User: The target is an NTP pyrophosphohydrolase MazG-like domain-containing protein from Bacillales.

Target sequence: MDISSMQKYVKQFSEEKGFHVNTIHTRTLYLVTEVGELAKEILSISFNPTEEKVRLAKENIGLEMYDVLFNVLDLANRLEIELEDASRKKMEMNKDRIWYER

Starting antibody Fv, numbered sequentially along each chain: VH: EVQLQQSGPVLVKPGASVKISCKASGYDIDTSPIHWVRQSNGKSLEWIGRIYTVNGITSYKHNFKDKASLTVDKSSSTAYMELHSLTSEDSAVYYCARGTFKYWGQGTTLTVSS VL: QAVVTQESALTTSPGETVTLTCRSSTGAITGNHFFNWVQEKPDHLFTGLIAGISYRYPGVPARFSGSLIGDKAALTITGAQTEDEAIYFCALLYGDSWVFGGGTKLTVL

This is the structural model for those sequences.
Amino acid sequence: MDISSMQKYVKQFSEEKGFHVNTIHTRTLYLVTEVGELAKEILSISFNPTEEKVRLAKENIGLEMYDVLFNVLDLANRLEIELEDASRKKMEMNKDRIWYER
Amino acid sequence: EVQLQQSGPVLVKPGASVKISCKASGYDIDTSPIHWVRQSNGKSLEWIGRIYTVNGITSYKHNFKDKASLTVDKSSSTAYMELHSLTSEDSAVYYCARGTFKYWGQGTTLTVSS
Amino acid sequence: QAVVTQESALTTSPGETVTLTCRSSTGAITGNHFFNWVQEKPDHLFTGLIAGISYRYPGVPARFSGSLIGDKAALTITGAQTEDEAIYFCALLYGDSWVFGGGTKLTVL
């Protein structure tokens, strides 16, 4: 599944679940909340966890990573940004970016 | 303008299958889900199911899981509902809707008669 | 087996304010629920009015508004017009399935 198809899926899901009636500011706050949830899951394995605890936590971390991605795609839809195109442009810029020299 | 144009009325015998079409215009069909709803005489609306047109993922009301099959053809901008093993109780007007019920098709009258 | 309940019929007069309600058998309708108001005019002419609590779709007259009243969703028509005579449905999302109410027939005399 490419980024463009994921954006369209998120658009349809958001319309069905009613997220589209929220303001862009509210959706931005939800994005920040999901980043916080991801950070909490990573912190949960910072204190000498067992191998099984790490394995189970990675599953939850993967789900939280999707929630972050979902909200980035939702913002892209609301701003009418084709994120696949933006990503491609950024990758081209990075080939020649000066910061590579530090 | 958003329009949903459905196929015409259908008269069939019990046990038959029928495929109802919903052609979308005025927007890109893979940007919004399509819902299917029926209205029987003297009864409220019954939600049948929904298809995410971008990837074909469906959800059905429990009692319609074995009755209805939802598909989409993006190249023709057309959503379809196939109804199986029809009985006289399936006689109703069937609608497609988009925008979570903002825009509706004109309805397709299905008559199942012996 | 969720049931959505609406008044079967209401009568009002042009210029009056009327409120239609929508009730869930599973408990109070809150801001955590997603529901929609749909209008059916004669000859099966359906259109959506309100998404969620109060989001009025573009093109819907400003006299239509949505709210929560107690445990119910509400659709209010402020200054009813004769063309508002219609059947009004509430649809409520339960998980991944939608349930429609029985509809309220609004008569404007």

Model: All structures and binding outcomes here come from computational prediction, not laboratory measurement.

User: The first trial is VH G99->S in CDR-H3, where glycine only grazes the target's E15. What happens?

Model: It is predicted to impair binding severely, so the starting design stays. The variant has no reliable placement on the target, and the faint original contact does not explain why.

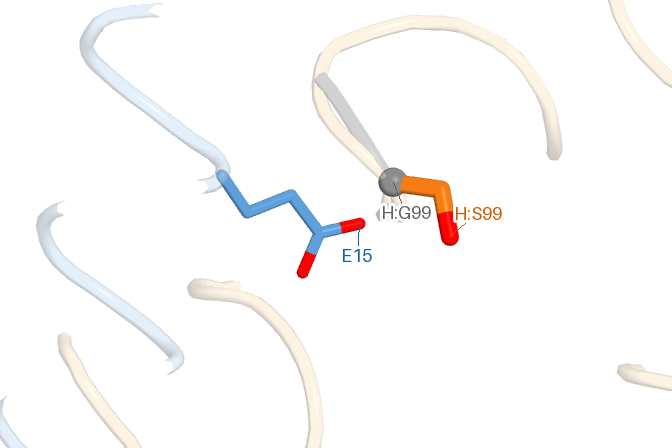
VH G99->S is overlaid on the earlier pose near target E15, with the old side chain gray, the new one orange and target residues blue. These views use one predicted model apiece and draw its polar contacts as dashes; the text counts only contacts that most of the models share.

User: What about VH R50->K in CDR-H2? The arginine rests against the target's E16 and forms a salt bridge with it.

Model: This scores far below the start and is dropped. No dependable complex emerges. Lysine keeps the positive charge, so arginine's reach and broad hydrogen-bonding tip probably matter too.

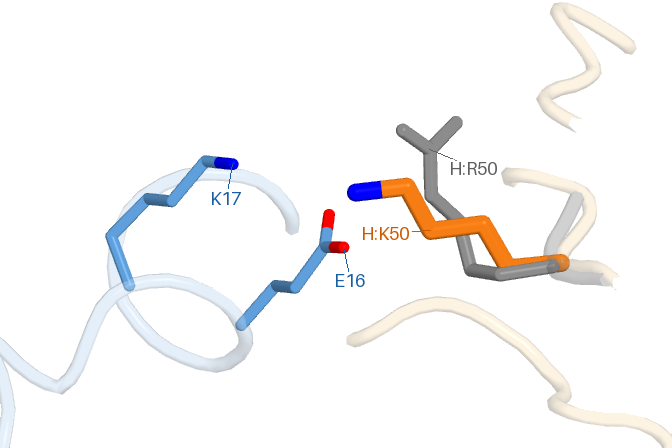
VH R50->K is overlaid on the earlier pose beside target E16 and K17.

User: VH Y52, also in CDR-H2, lies against the target's Y9, Q12, F13 and E16. How does Y52->K fare?

Model: It is expected to reduce affinity sharply and is not kept. Its position on the target is uncertain. A flexible, charged chain is probably a poor substitute for a flat ring on this partly aromatic patch.

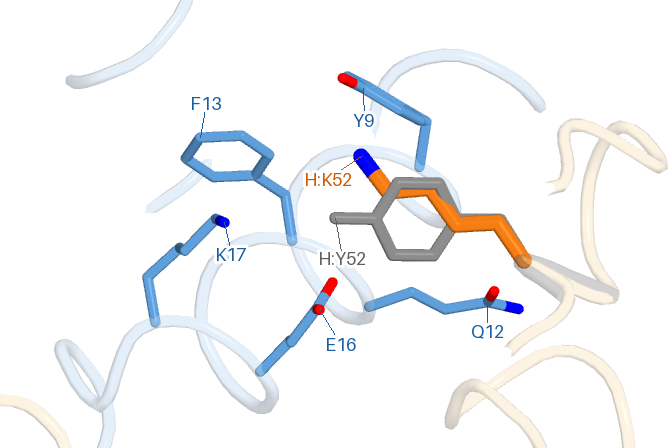
VH Y52->K is overlaid on the earlier pose among target Y9, Q12, F13, E16 and K17.

User: And VH Y52->F, at that same patch?

Model: Predicted binding is essentially unchanged, so tyrosine stays. Phenylalanine meets the same target residues, while VL F34 gains contact with the target's H20. The hydroxyl appears dispensable.

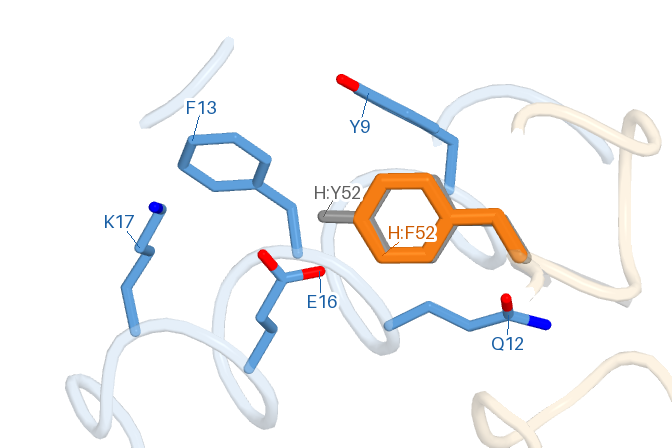
VH Y52->F is shown with target Y9, Q12, F13, E16 and K17.

User: What does VH G99->M do, where glycine brushes the target's E15?

Model: It is predicted to improve binding and becomes the best design so far. Methionine also only skims E15. Meanwhile, VH D30 and T31 stop pressing against the target's K8 and K11, respectively, and VH T100 loses its hydrogen bond to the E15 backbone. These contacts do not account for the gain, and size alone cannot explain why methionine and serine differ.

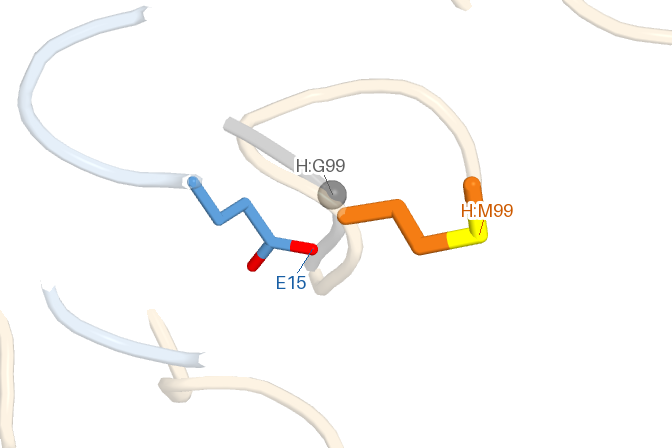
VH G99->M is shown beside target E15.

User: With M99 in place, VH Y52 touches the target's Q12, F13 and E16. What about Y52->R?

Model: The variant scores far below the best design so far and is discarded. As with lysine, no trustworthy pose is found. The patch seems to disfavor long, positive side chains despite the nearby E16.

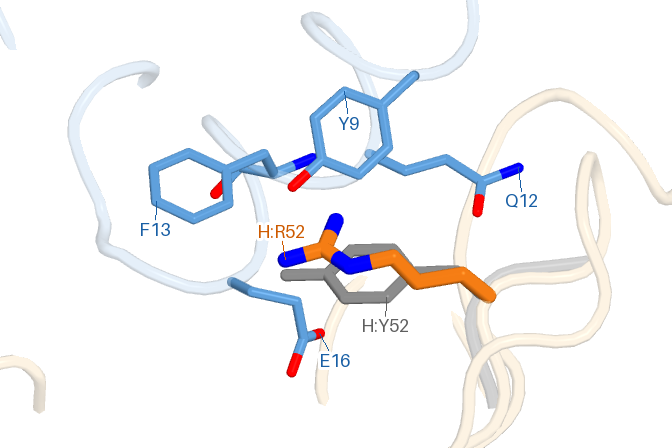
VH Y52->R is overlaid on the earlier pose among target Y9, Q12, F13 and E16.

User: VH D28 in CDR-H1 has no consistent contact with the target. What follows from D28->G?

Model: The replacement is expected to reduce affinity greatly, so aspartate stays. The complex cannot be modelled with confidence. Direct contacts give no explanation, though glycine may loosen the loop or remove a useful charge near the target's K8.

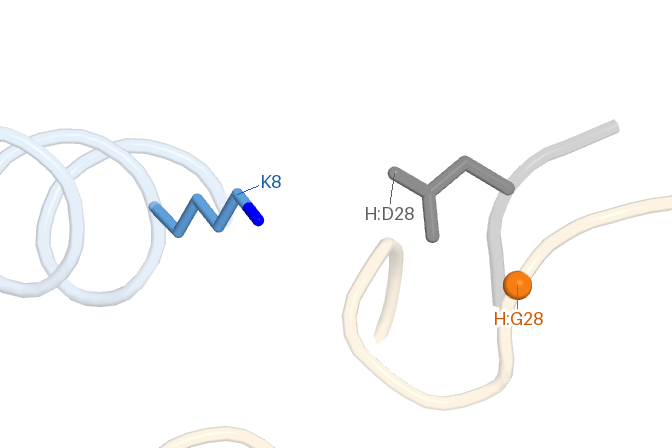
VH D28->G is shown with target K8.

User: How about VH V54->E in CDR-H2? Valine nestles against the target's K8, Y9 and Q12.

Model: Binding is predicted to be badly impaired, and valine is retained. The variant finds no convincing pose. Glutamate might pair with K8 in principle, but burying its charge against this helix probably costs more.

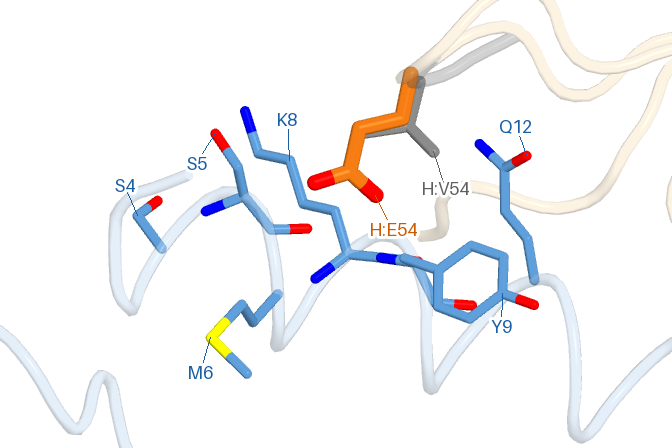
VH V54->E is overlaid on the earlier pose near target S5, K8, Y9 and Q12.

User: Next door, VH N55 makes only glancing contact with the target's Y9. What does N55->F do?

Model: It is expected to enhance affinity and joins M99 in the best design so far. The ring reaches the target's M1, S5, M6 and Y9, while VH V54 gains contact with S5 and VH I57 with Y9. Covering this largely nonpolar surface probably outweighs the drawbacks: VH D30 loses its salt bridge to K8, VH S32 loses its hydrogen bond to E15, and VH R50 comes near the similarly charged K17.

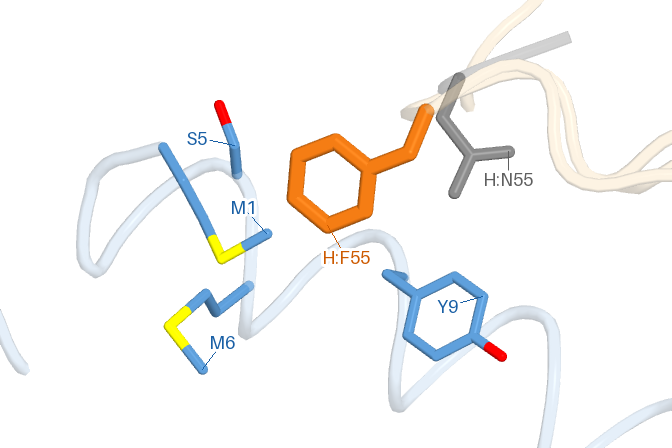
VH N55->F is shown with target M1, S5, M6 and Y9.

User: VH D28 now brushes the target's K8. What about D28->E?

Model: It scores about level with the best design so far and is not adopted. Glutamate makes no lasting target contact, though VH D30 regains its salt bridge to K8. Since glycine fares so differently, negative charge or a less flexible backbone may matter more here than side-chain length.

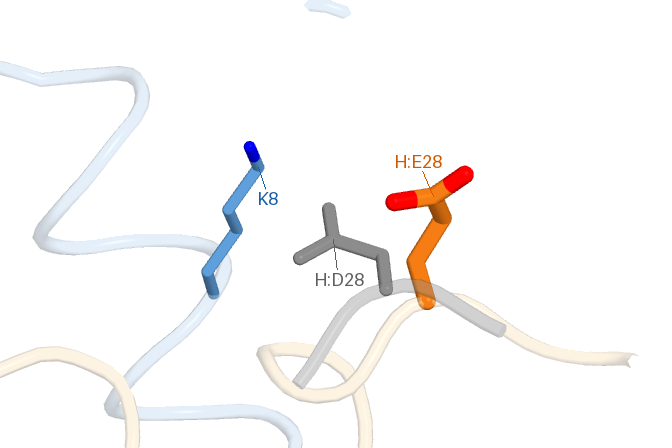
VH D28->E is shown with target K8.

User: VH F55 covers the target's M1, S5, M6 and Y9. How does F55->I compare?

Model: This is predicted to impair binding, so phenylalanine remains. Isoleucine keeps only the Y9 contact. Being hydrophobic is apparently not enough without the ring's reach and breadth.

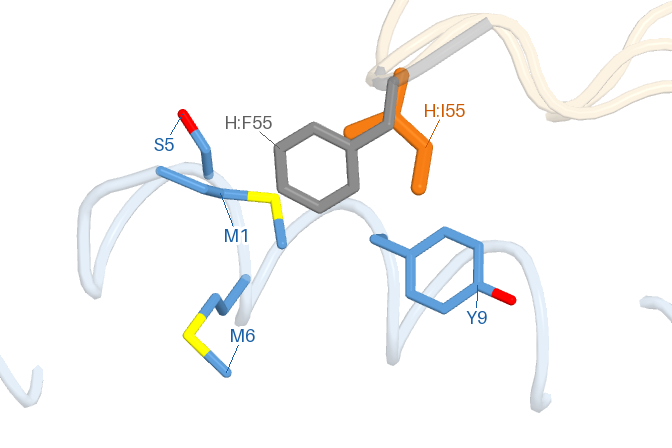
VH F55->I is shown with target M1, S5, M6 and Y9.

User: In CDR-L3, VL Y94 has no stable target contact. What happens with Y94->I?

Model: Expected affinity hardly moves, and the replacement is set aside. Isoleucine does not engage the target either. Neighboring VL G95 loses its backbone hydrogen bond to the target's K17, apparently at little cost.

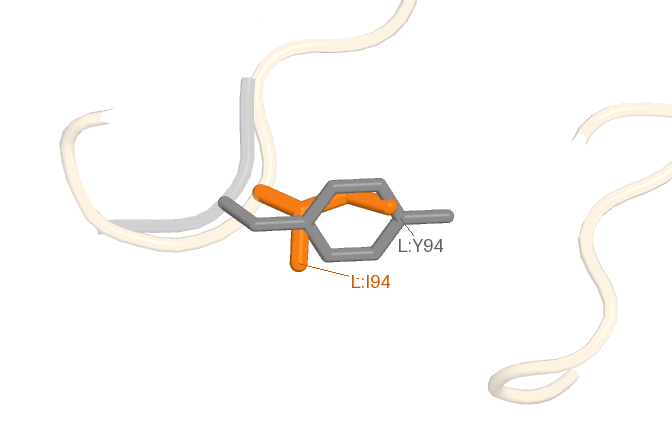
VL Y94->I is shown, with no target residue close enough to draw.

User: What about VH Y52->V? Tyrosine currently contacts the target's Y9, Q12, F13 and E16.

Model: It scores below the best design so far, which keeps tyrosine. Valine reaches Y9 and Q12 but misses F13 and E16. VH H35 also loses a hydrogen bond to E16, and VH V54 its contact with Q12. VH D30, T31 and S32 recover contacts with K8, K11 and E15, and VH R50 moves away from K17, but this seemingly cannot make up for the missing ring.

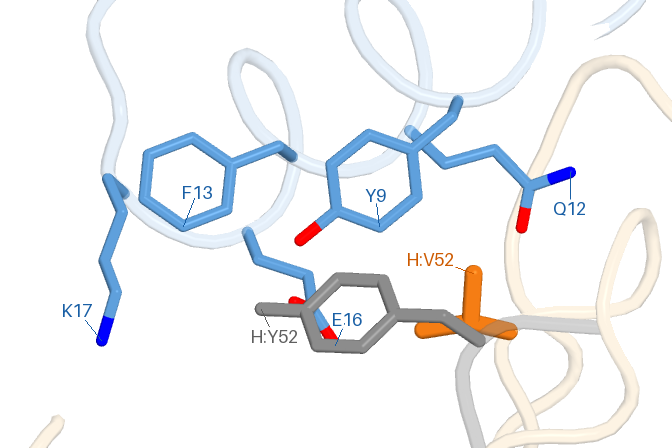
VH Y52->V is shown with target Y9, Q12, F13, E16 and K17.

User: VH S32 in CDR-H1 lightly touches the target's Q12 and E15. What does S32->A change?

Model: Predicted binding stays much the same, and serine is kept. Alanine just grazes Q12. The serine's hydrogen bond to E15 is already absent in the best design so far, so its hydroxyl probably has little to contribute.

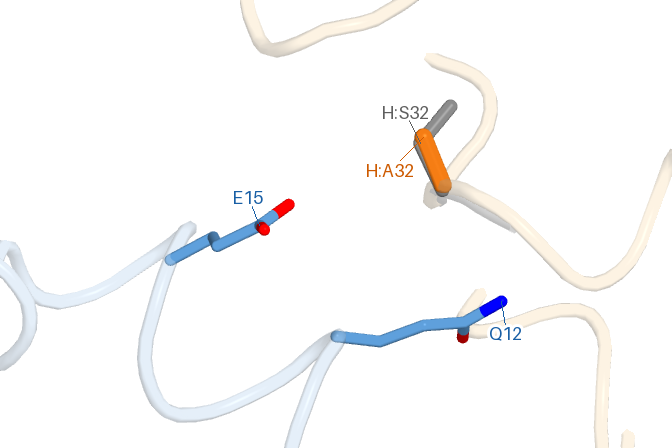
VH S32->A is shown with target Q12 and E15.

User: Its neighbor VH P33 sits against the target's Q12. How does P33->A do?

Model: This replacement is expected to enhance affinity and is carried forward with M99 and F55. Alanine contacts the target's E16 instead of Q12. Removing proline's rigid ring may let the loop settle more comfortably against the helix.

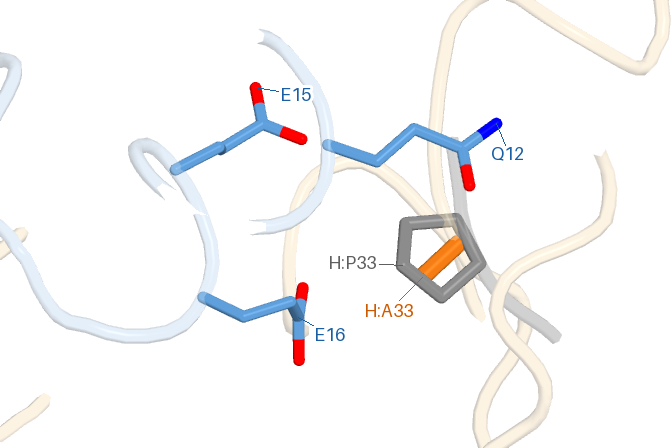
VH P33->A is shown with target Q12, E15 and E16.

User: VH T53 in CDR-H2 hydrogen-bonds to the target's Q12 through both backbone and side chain. What about T53->V?

Model: It scores far below the best design so far, so threonine stays. The backbone bond survives, but the side-chain bond disappears, as does VH V54's contact with Q12. The salt bridge to the target's K8 passes from VH D28 to D30. Valine is close to threonine in shape, making the missing hydroxyl the likely cause.

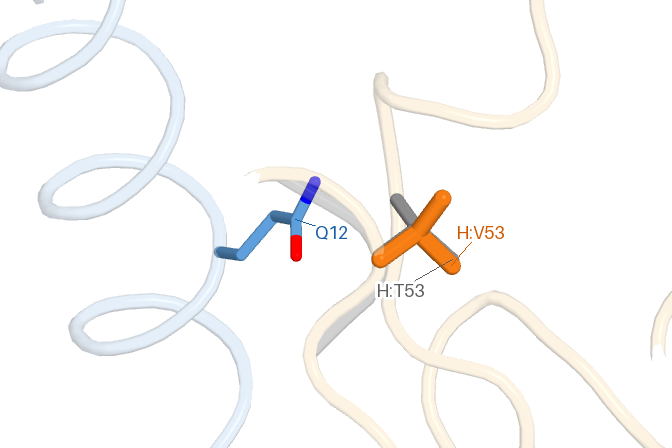
VH T53->V is shown with target Q12.

User: Which design comes out best overall?

Model: The one combining VH P33->A, N55->F and G99->M. It scores far above the start, although confidence in its predicted interface is only moderate.

Final sequence: VH: EVQLQQSGPVLVKPGASVKISCKASGYDIDTSAIHWVRQSNGKSLEWIGRIYTVFGITSYKHNFKDKASLTVDKSSSTAYMELHSLTSEDSAVYYCARMTFKYWGQGTTLTVSS VL: QAVVTQESALTTSPGETVTLTCRSSTGAITGNHFFNWVQEKPDHLFTGLIAGISYRYPGVPARFSGSLIGDKAALTITGAQTEDEAIYFCALLYGDSWVFGGGTKLTVL

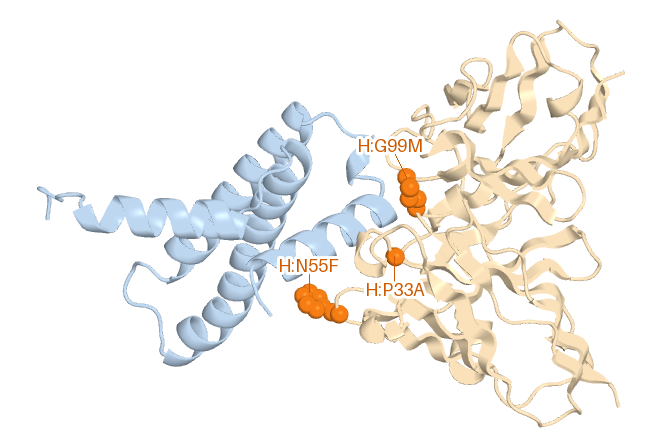
The final complex shows the target in pale blue, the binder in pale orange and side chains that differ from the start as orange spheres.

User: What does this target want from a binder?

Model: The predictions favor a broad grip on the target's N-terminal helix, led by CDR-H2. That means tyrosine or phenylalanine at VH 52 over Y9, Q12, F13 and E16, a compact nonpolar valine at VH 54, and phenylalanine at VH 55 reaching M1, S5 and Y9. The polar anchors are VH T53, whose hydroxyl bonds to Q12, and VH R50, which pairs with E16, supported by VH H35.

They also favor alanine at VH 33, an acidic residue at VH 28 near K8, and methionine at VH 99, which contacts E15 in the final model. VL F34, Y55, L93, G95 and D96 cover the target from E16 to V21, including a salt bridge from D96 to K17, but no trial replaces them. VH 32 and VL 94 tolerate the replacements tried.

For predicted binding, avoid positive or small side chains at VH 52, glutamate at VH 54, isoleucine at VH 55, glycine at VH 28 and serine at VH 99. Even lookalikes, lysine for VH R50 and valine for VH T53, carry a large predicted cost.